Mutating an antibody Fv against a DUF4325 domain-containing protein

The target is a DUF4325 domain-containing protein from Bacteroidota.

Target sequence: MERIKIALTPDHRGTNSTTFTGRTEGEAVRKTLDLSSKDNDNNKYEITIPPQTTSFNPSFYLGLFFDSIKKLRGLDAFKEKYSIVFLDTNSTIKNVLQKNIEECERKANNEYLGKTGINILL

Starting Fv, with each chain numbered sequentially: VH: QVQLVQSGAEVKKPGASVKVSCKAFGYTSTSYYMHWVRQAPGQGLEWVGWILPINGNTNYAQKFQGRVTMTRDTSISTAYMELSRLRSDDTAVYYCARKDAYLVAYDIWGQGTMVTVSS VL: DIQMTQSPSSVSASVGDRVTIACRASESIYDFLNWYQQRPGKAPQLLIYAADRLHSGVPSRFSGSGSGTDFTLTINSLQPEDFATYYCQQSLWLPRTFGGGTKLEIK

Backbone model:
Amino acid sequence: MERIKIALTPDHRGTNSTTFTGRTEGEAVRKTLDLSSKDNDNNKYEITIPPQTTSFNPSFYLGLFFDSIKKLRGLDAFKEKYSIVFLDTNSTIKNVLQKNIEECERKANNEYLGKTGINILL
Amino acid sequence: QVQLVQSGAEVKKPGASVKVSCKAFGYTSTSYYMHWVRQAPGQGLEWVGWILPINGNTNYAQKFQGRVTMTRDTSISTAYMELSRLRSDDTAVYYCARKDAYLVAYDIWGQGTMVTVSS
Amino acid sequence: DIQMTQSPSSVSASVGDRVTIACRASESIYDFLNWYQQRPGKAPQLLIYAADRLHSGVPSRFSGSGSGTDFTLTINSLQPEDFATYYCQQSLWLPRTFGGGTKLEIK
């Protein structure tokens, strides 16, 4: 099944920012994309990250996606429905962003496990 | 029906301010960026800025920084654009336009508000 | 800022003609290119989004093509209601920027 594109753009970053950051900022963008209605549909989505993005922070990721992770009952189900694609082809930038996304996923999974009563002692 | 309705035409003297309103009908306006675009007589389209009604965040074109203020009243689904220290070259039709997040385009436009600045 | 260069600035054509309008961006905008139609005394209306996607309710005689920096709007079999000014617009970067417009006039 072909994925439906949802574009993040520089509009979703702060003025003169190359960084996606802030939990309340992510929550606002979530509402503009109406992800709550999409969480329950039968479609799959591709979230595109605009070129010249230098950082994607866990706070923004959680604001944007954590409610979807909860509704879909975990990170694995969330990633099956929503994929992330980087529009920038620069390999150094992509490597930084990939590491950012991996940290976002780790923090989201930890918060999800804590919210469901599944807690792994560190 | 989905529409944007703007306030009426304004005639101003240089140095004054103008505040244009844009009321949204038929949709949940807080979830859409509202952009402002102007068009001087016989000229093309020029982006002024945007506001996101959910949080009141704004972004203004450099040319208008310090002279434009965009606000909203979410209780009446209305966005505002105020332009101060008006000059004759601010004479234009001012449009509000809704940005659709999936199209990444202006799918609904207000009818426009003519602002004339003359002595 | 991304400059959008539109050509020609005006074109005279007859009903039934095929018209092509070009738009060039100063840097890559991928497929984030929209076309608007503006009839005299009216607000612009969306025709094409994402370079080649027809907006709902727009007649199929309109089509868009291109990606990166070079884009084209084509009107097949021109109709009387198509006499208007056409604008391209990039929607990736801020500030949003428009082409200078192409005025389509009846011959």

Nothing here is measured in a lab: every structure and every outcome is a computed prediction.

1. Q: I'm worried heavy S31N might wreck predicted binding. Should I be? A: No, it is expected to enhance it. Like the serine it replaces in CDR-H1, the slightly larger asparagine only grazes target Lys31 and Thr32. The benefit may be indirect, since heavy Ile54 now rests against target Ala28 and heavy Ala101 against target Leu33. This variant becomes the current lead, the design each step builds on until a better one replaces it.

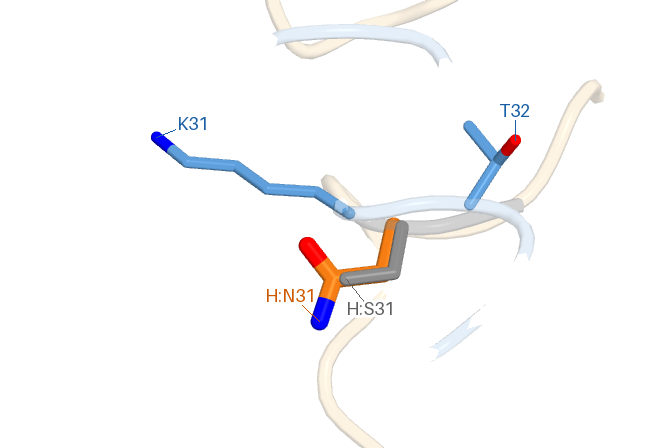
Heavy S31N beside target Lys31 and Thr32, with the old side chain gray, the new one orange and target residues blue. Only one of the repeated predictions is pictured each time, with dashes for its possible hydrogen bonds; the text follows the consensus of the predictions, so the two can differ.

2. Q: Weaker or stronger in the prediction: the binder with heavy K99Y? A: Neither, so the current lead stays. Heavy Lys99 in CDR-H3 forms a salt bridge with target Asp11, whereas the uncharged tyrosine only brushes target Thr9 and Asp11. Heavy Ala101 also loses its contact with target Leu33. Attractive as that salt bridge looks, it seems to contribute little.

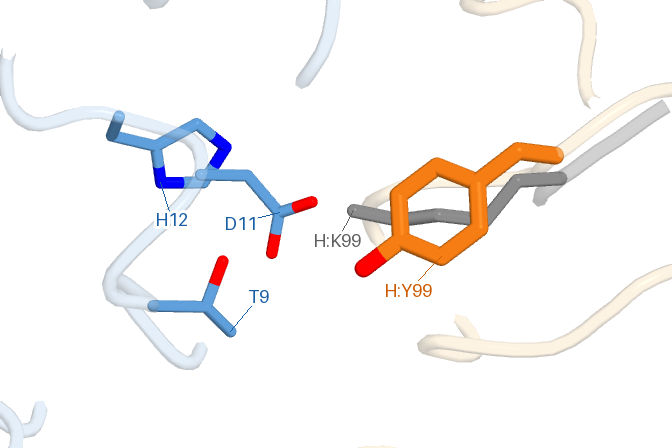
Heavy K99Y with target Thr9, Asp11 and His12.

3. Q: Which tag fits the heavy K99W variant: better, worse or tie? A: A predicted tie, and the lysine is kept. Tryptophan gives up the bridge to target Asp11 and finds no lasting partner. Nearby, heavy Ala101 trades target Leu33 for Thr32, and heavy Tyr102 picks up target Ile6 and Lys38. The lysine again looks dispensable, perhaps because light Arg96 also pairs with target Asp11.

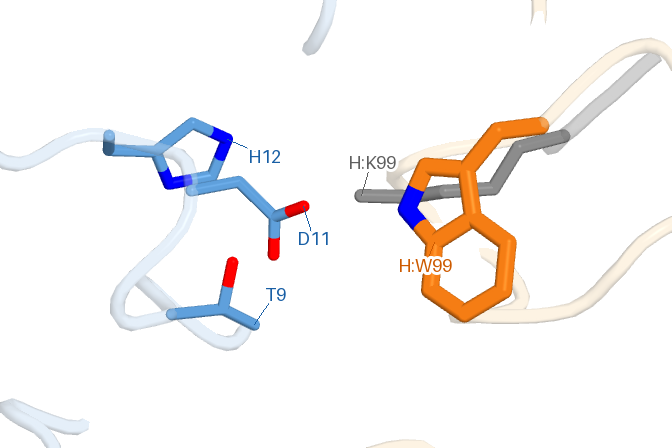
Heavy K99W with target Thr9, Asp11 and His12.

4. Q: Should I worry that light F32Y+W93R might spoil modelled binding? A: Yes, it is predicted to worsen greatly, and both mutations are dropped. In the current lead, light Phe32 in CDR-L1 lies against target Ala7 and Leu87, while light Trp93 in CDR-L3 covers target Pro10, Pro51 and Gln52. The variant cannot be placed reliably on the target. Both mutations bring polar groups to a largely nonpolar surface, but this step cannot divide the blame.

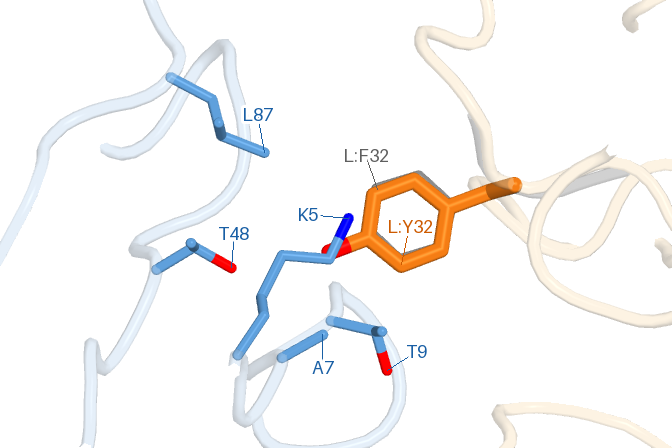
Light F32Y, laid onto the earlier design's pose, with target Lys5, Ala7, Thr9, Thr48 and Leu87.

5. Q: Is the binder with light D31T predicted to be weaker or stronger? A: Much weaker, so the aspartate stays. Light Asp31 in CDR-L1 makes a salt bridge with target Lys5, which neutral, branched threonine cannot reproduce. The variant's position on the target is uncertain, but the missing charge pair is a plausible cause.

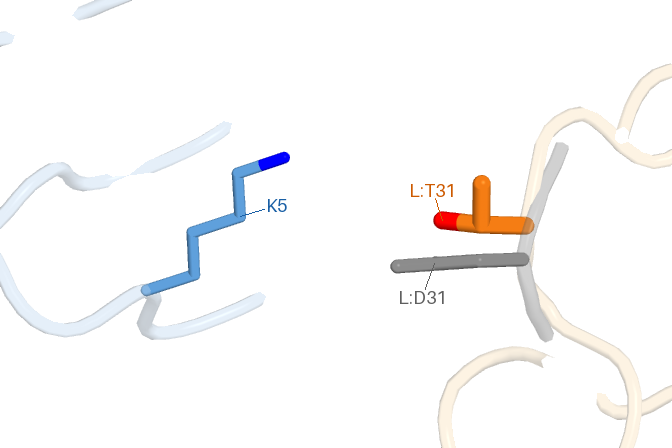
Light D31T beside target Lys5.

6. Q: Better, worse or tie for light W93R alone? A: Far worse in the prediction, and it is discarded. Arginine puts a flexible, charged chain where a broad ring lay against target Pro10, Pro51 and Gln52, and no dependable complex emerges. Prolines pack well against aromatic faces, which may be what is missed. This mutation could account for step 4 by itself, leaving the effect of light F32Y unknown.

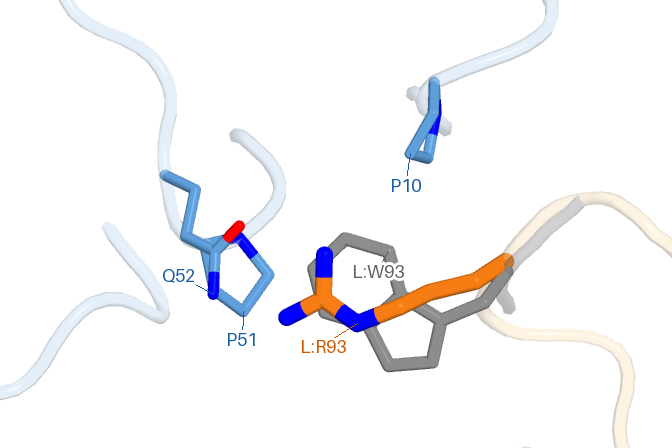
Light W93R, overlaid on the earlier design's pose, with target Pro10, Pro51 and Gln52.

7. Q: Is there reason to fear heavy Y33L+L52K? A: Yes, binding is predicted to fall sharply, and the current lead stands. Heavy Tyr33 in CDR-H1 sits against target His12 and Thr32, and heavy Leu52 in CDR-H2 meets the same threonine. Removing a ring and adding a charge may disrupt this shared patch. The variant gives no trustworthy arrangement to inspect, and either mutation could be responsible.

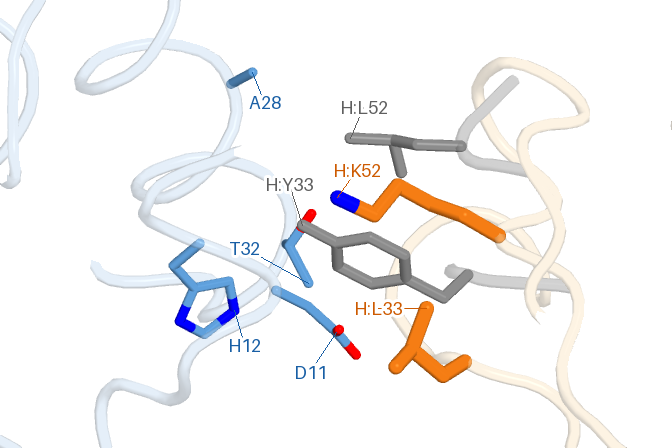
Heavy Y33L+L52K with target Asp11, His12, Ala28 and Thr32.

8. Q: Weaker or stronger, as modelled: the binder with light W93D? A: Much weaker, so tryptophan remains. Aspartate is short and negative, with little surface to offer target Pro10, Pro51 and Gln52, and the Fv finds no convincing placement. Since both charges fare badly here, the likely problem is the loss of the large aromatic ring.

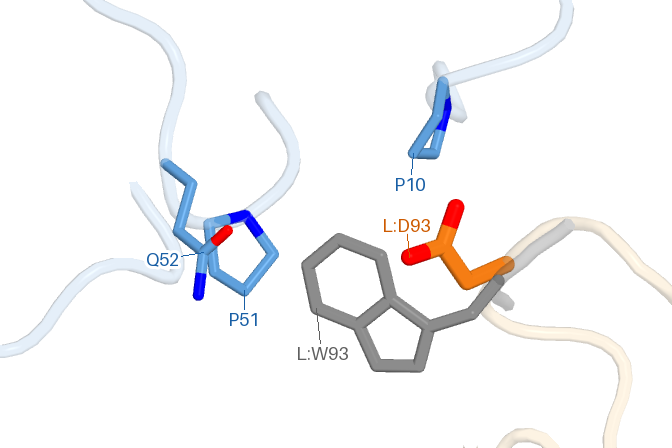
Light W93D, laid onto the earlier design's pose, with target Pro10, Pro51 and Gln52.

9. Q: How would you tag light D31G+L92F: better, worse or tie? A: Worse by a wide predicted margin, and neither mutation is kept. Glycine removes the side chain that pairs with target Lys5, while phenylalanine enlarges a CDR-L3 residue that touches target Pro51. The new contacts are too uncertain to read. Step 5 suggests that losing light Asp31 is enough, so we learn little about the phenylalanine.

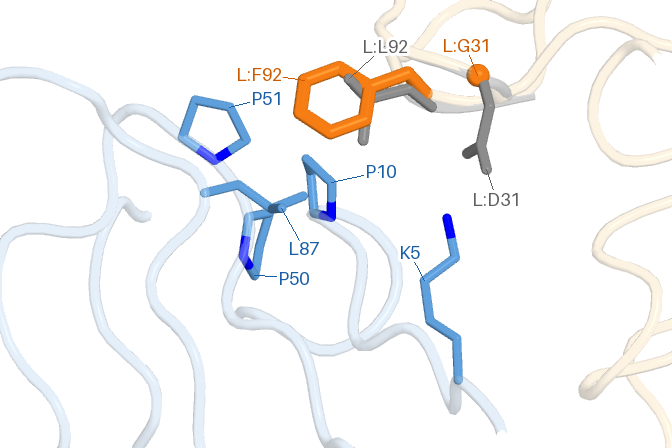
Light D31G+L92F, overlaid on the earlier design's pose, with target Lys5, Pro10, Pro50, Pro51 and Leu87.

10. Q: I'm uneasy about light F32V+R96L. Should I be? A: Yes, computed binding is far poorer, and the pair is set aside. Valine has less reach than the ring that meets target Ala7 and Leu87, and leucine cannot replace the salt bridge from light Arg96 in CDR-L3 to target Asp11. Either loss might explain why the variant has no clear seat on the target.

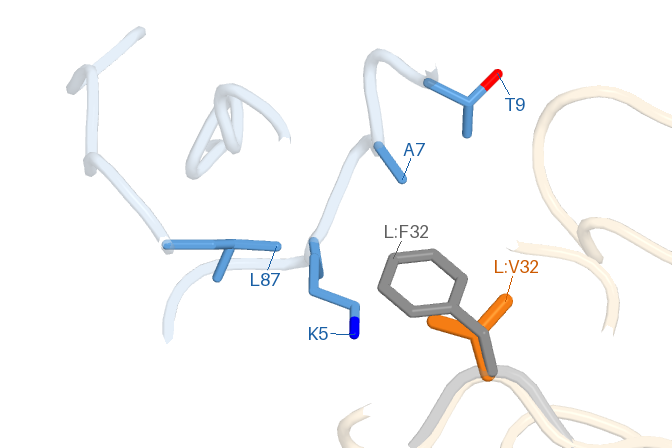
Light F32V, laid onto the earlier design's pose, with target Lys5, Ala7, Thr9 and Leu87.

11. Q: Does heavy Y102R + light R96L make predicted binding weaker or stronger? A: Much weaker, leaving the current lead in place. Heavy Tyr102 in CDR-H3 leans on target Ile4, a nonpolar neighbor for an incoming arginine, and the light chain again loses its charged partner for target Asp11. The modelled complex is unreliable. Suspicion falls on light R96L, shared with step 10, although neither step isolates it.

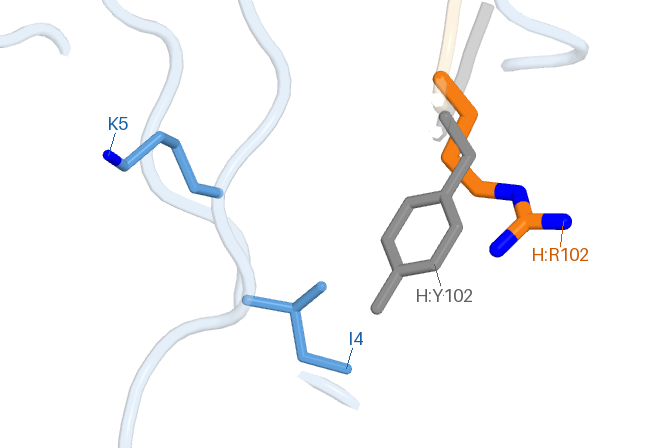
Heavy Y102R with target Ile4 and Lys5.

12. Q: Better, worse or tie for heavy A101F + light D31W? A: Predicted to be far worse, so both are dropped. In CDR-H3, heavy Phe101 keeps alanine's contact with target Leu33 and adds target Thr32 and Asp34. Heavy Tyr102 gains target Lys38, while heavy Ile54 loses target Ala28. Light Trp31 lies against target Lys5 and Thr48 but cannot form the salt bridge. Extra packing apparently fails to replace that charge pair, which fits steps 5 and 9, though the phenylalanine may also hurt.

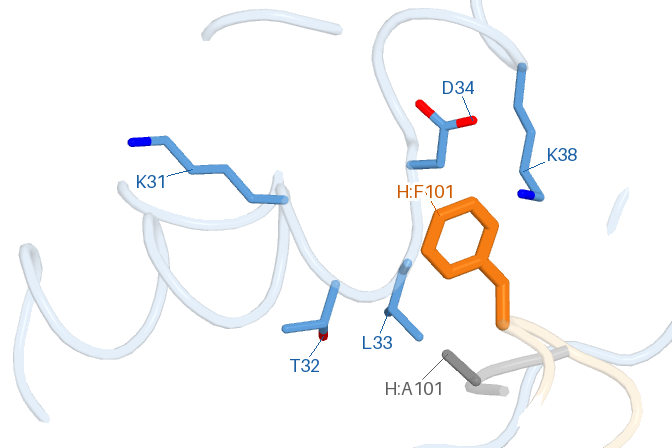
Heavy A101F with target Lys31, Thr32, Leu33, Asp34 and Lys38.

13. Q: Might heavy N31E wreck predicted binding? A: Yes, a large drop is expected, and asparagine stays. Heavy Asn31 only skims target Lys31 and Thr32, and a glutamate near that lysine might seem a natural match. Yet the variant cannot be positioned with any certainty. The contacts do not explain so large an effect.

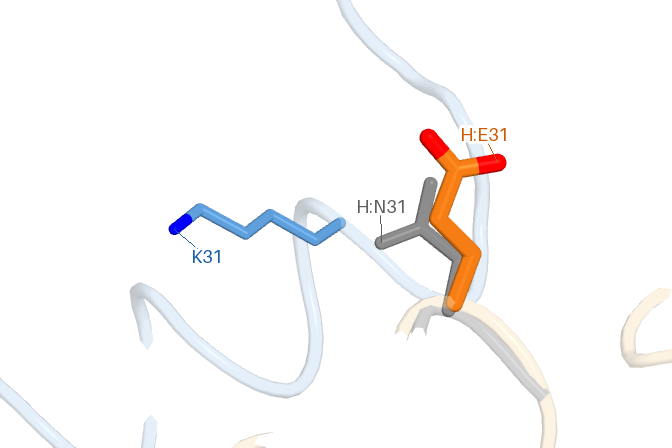
Heavy N31E, overlaid on the earlier design's pose, with target Lys31.

14. Q: Weaker or stronger in the prediction: the binder with light S91H? A: Much weaker, so serine is retained. Both side chains make only glancing contact with target Thr9 from CDR-L3, but with histidine the Fv shifts on the target. The ring may need more room than this position offers, displacing the loop that carries light Trp93 and Arg96.

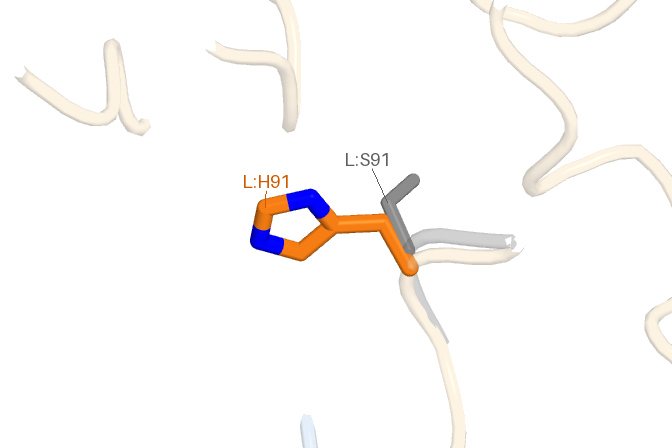
Close-up of light S91H, with no target residue near enough to be drawn.

15. Q: Which tag suits heavy S29F+N57K: better, worse or tie? A: Better, by prediction, and both mutations join the current lead. Heavy Asn57 in CDR-H2 has no stable partner on the target, whereas the longer, positive lysine reaches target Glu25 to form a salt bridge. Heavy position 29 in CDR-H1 makes no lasting target contact before or after. The new bridge is a plausible explanation, but an indirect effect of the phenylalanine cannot be excluded.

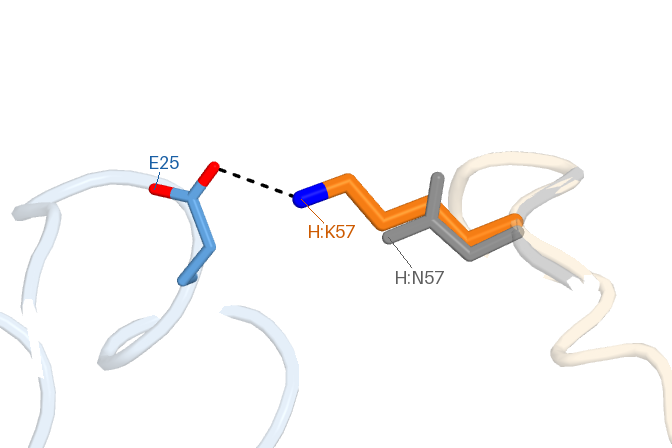
Heavy N57K beside target Glu25.

16. Q: Should I worry about heavy A101S+Y102N? A: No, binding is predicted to improve, and this variant becomes the current lead. Heavy Ser101 rests on target Thr32, where alanine met target Leu33. Heavy Asn102 gives up tyrosine's contact with target Ile4, settles against target Leu33, and hydrogen bonds to that residue's backbone and to target Lys38. An amide can both donate and accept hydrogen bonds, which may suit this spot. The pair shares the credit, and comes out ahead even though heavy Leu52 loses target Thr32 and heavy Lys99 loses its bridge to target Asp11.

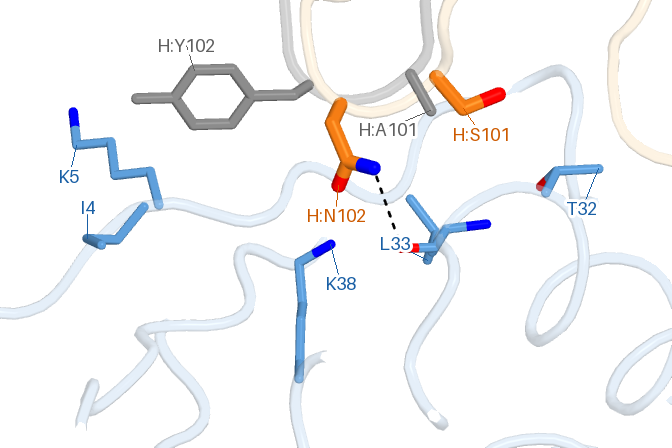
Heavy A101S+Y102N with target Ile4, Lys5, Thr32, Leu33 and Lys38.

17. Q: Is the binder with heavy N31S + light L92V expected to be weaker or stronger? A: Weaker, so neither mutation is adopted. The restored heavy Ser31 sits against target Lys31, but the shorter light Val92 loses leucine's contact with target Pro51 and only brushes target Pro10. Heavy Lys57 adds packing against target Glu25, and heavy Lys99 regains its bridge to target Asp11, without making up the difference. Undoing step 1, uncovering the proline, or both may be the cause.

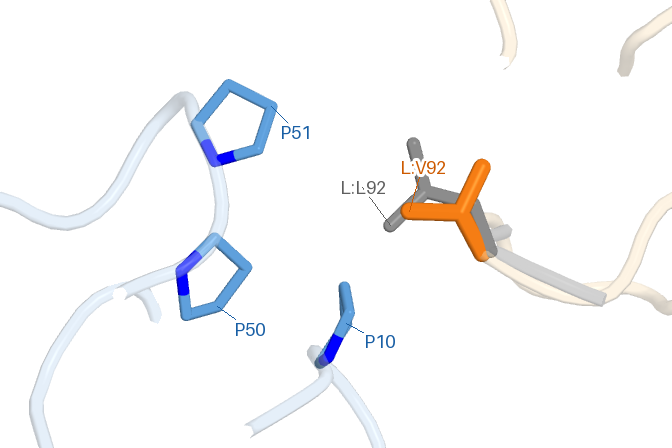
Light L92V with target Pro10, Pro50 and Pro51.

The best design overall comes from step 16 and carries heavy S29F+S31N+N57K+A101S+Y102N, with the light chain unchanged. It is predicted to bind far better than the start, and its interface is modelled with confidence.

Final sequence: VH: QVQLVQSGAEVKKPGASVKVSCKAFGYTFTNYYMHWVRQAPGQGLEWVGWILPINGKTNYAQKFQGRVTMTRDTSISTAYMELSRLRSDDTAVYYCARKDSNLVAYDIWGQGTMVTVSS VL: DIQMTQSPSSVSASVGDRVTIACRASESIYDFLNWYQQRPGKAPQLLIYAADRLHSGVPSRFSGSGSGTDFTLTINSLQPEDFATYYCQQSLWLPRTFGGGTKLEIK

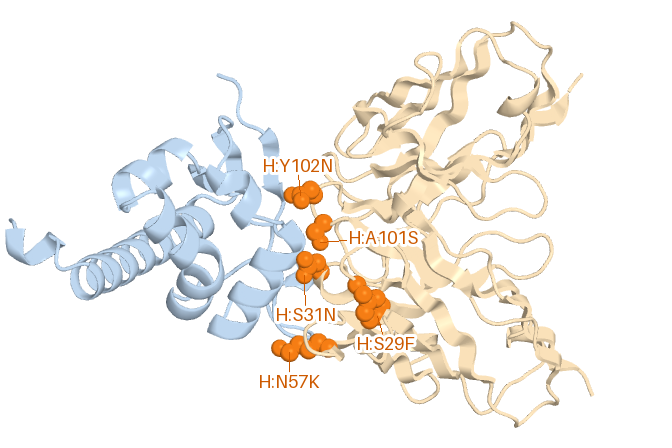
The whole final complex, with the target pale blue, the binder pale orange and the side chains that differ from the start as orange spheres.

What does this target want from a binder? On the light chain, the predictions most clearly favor an acidic Asp31 facing target Lys5, a large aromatic Trp93 over target Pro10, Pro51 and Gln52, and a small residue at position 91. Light Tyr30, Phe32 and Leu92 supply nonpolar cover for target Ala7, Pro51 and Leu87. Target Asp11 is held by positive light Arg96, together with light Leu94 and a hydrogen bond from heavy Trp50. Support for these other residues comes only from contacts or combined mutations.

On the heavy chain, the predictions favor keeping aromatic Tyr33 against target His12 and Thr32, nonpolar Ile54 against target Ala28 and Lys31, and neutral Asn31 at the edge. They also favor heavy Lys57 near target Glu25, tested only alongside heavy Phe29, and the small polar pair of heavy Ser101 and Asn102 by target Thr32, Leu33 and Lys38. Heavy Lys99 appears replaceable.

The predictions argue against removing the charge from light Asp31 or, less certainly, light Arg96, and against a charge at light 93, bulk at light 91 or glutamate at heavy 31.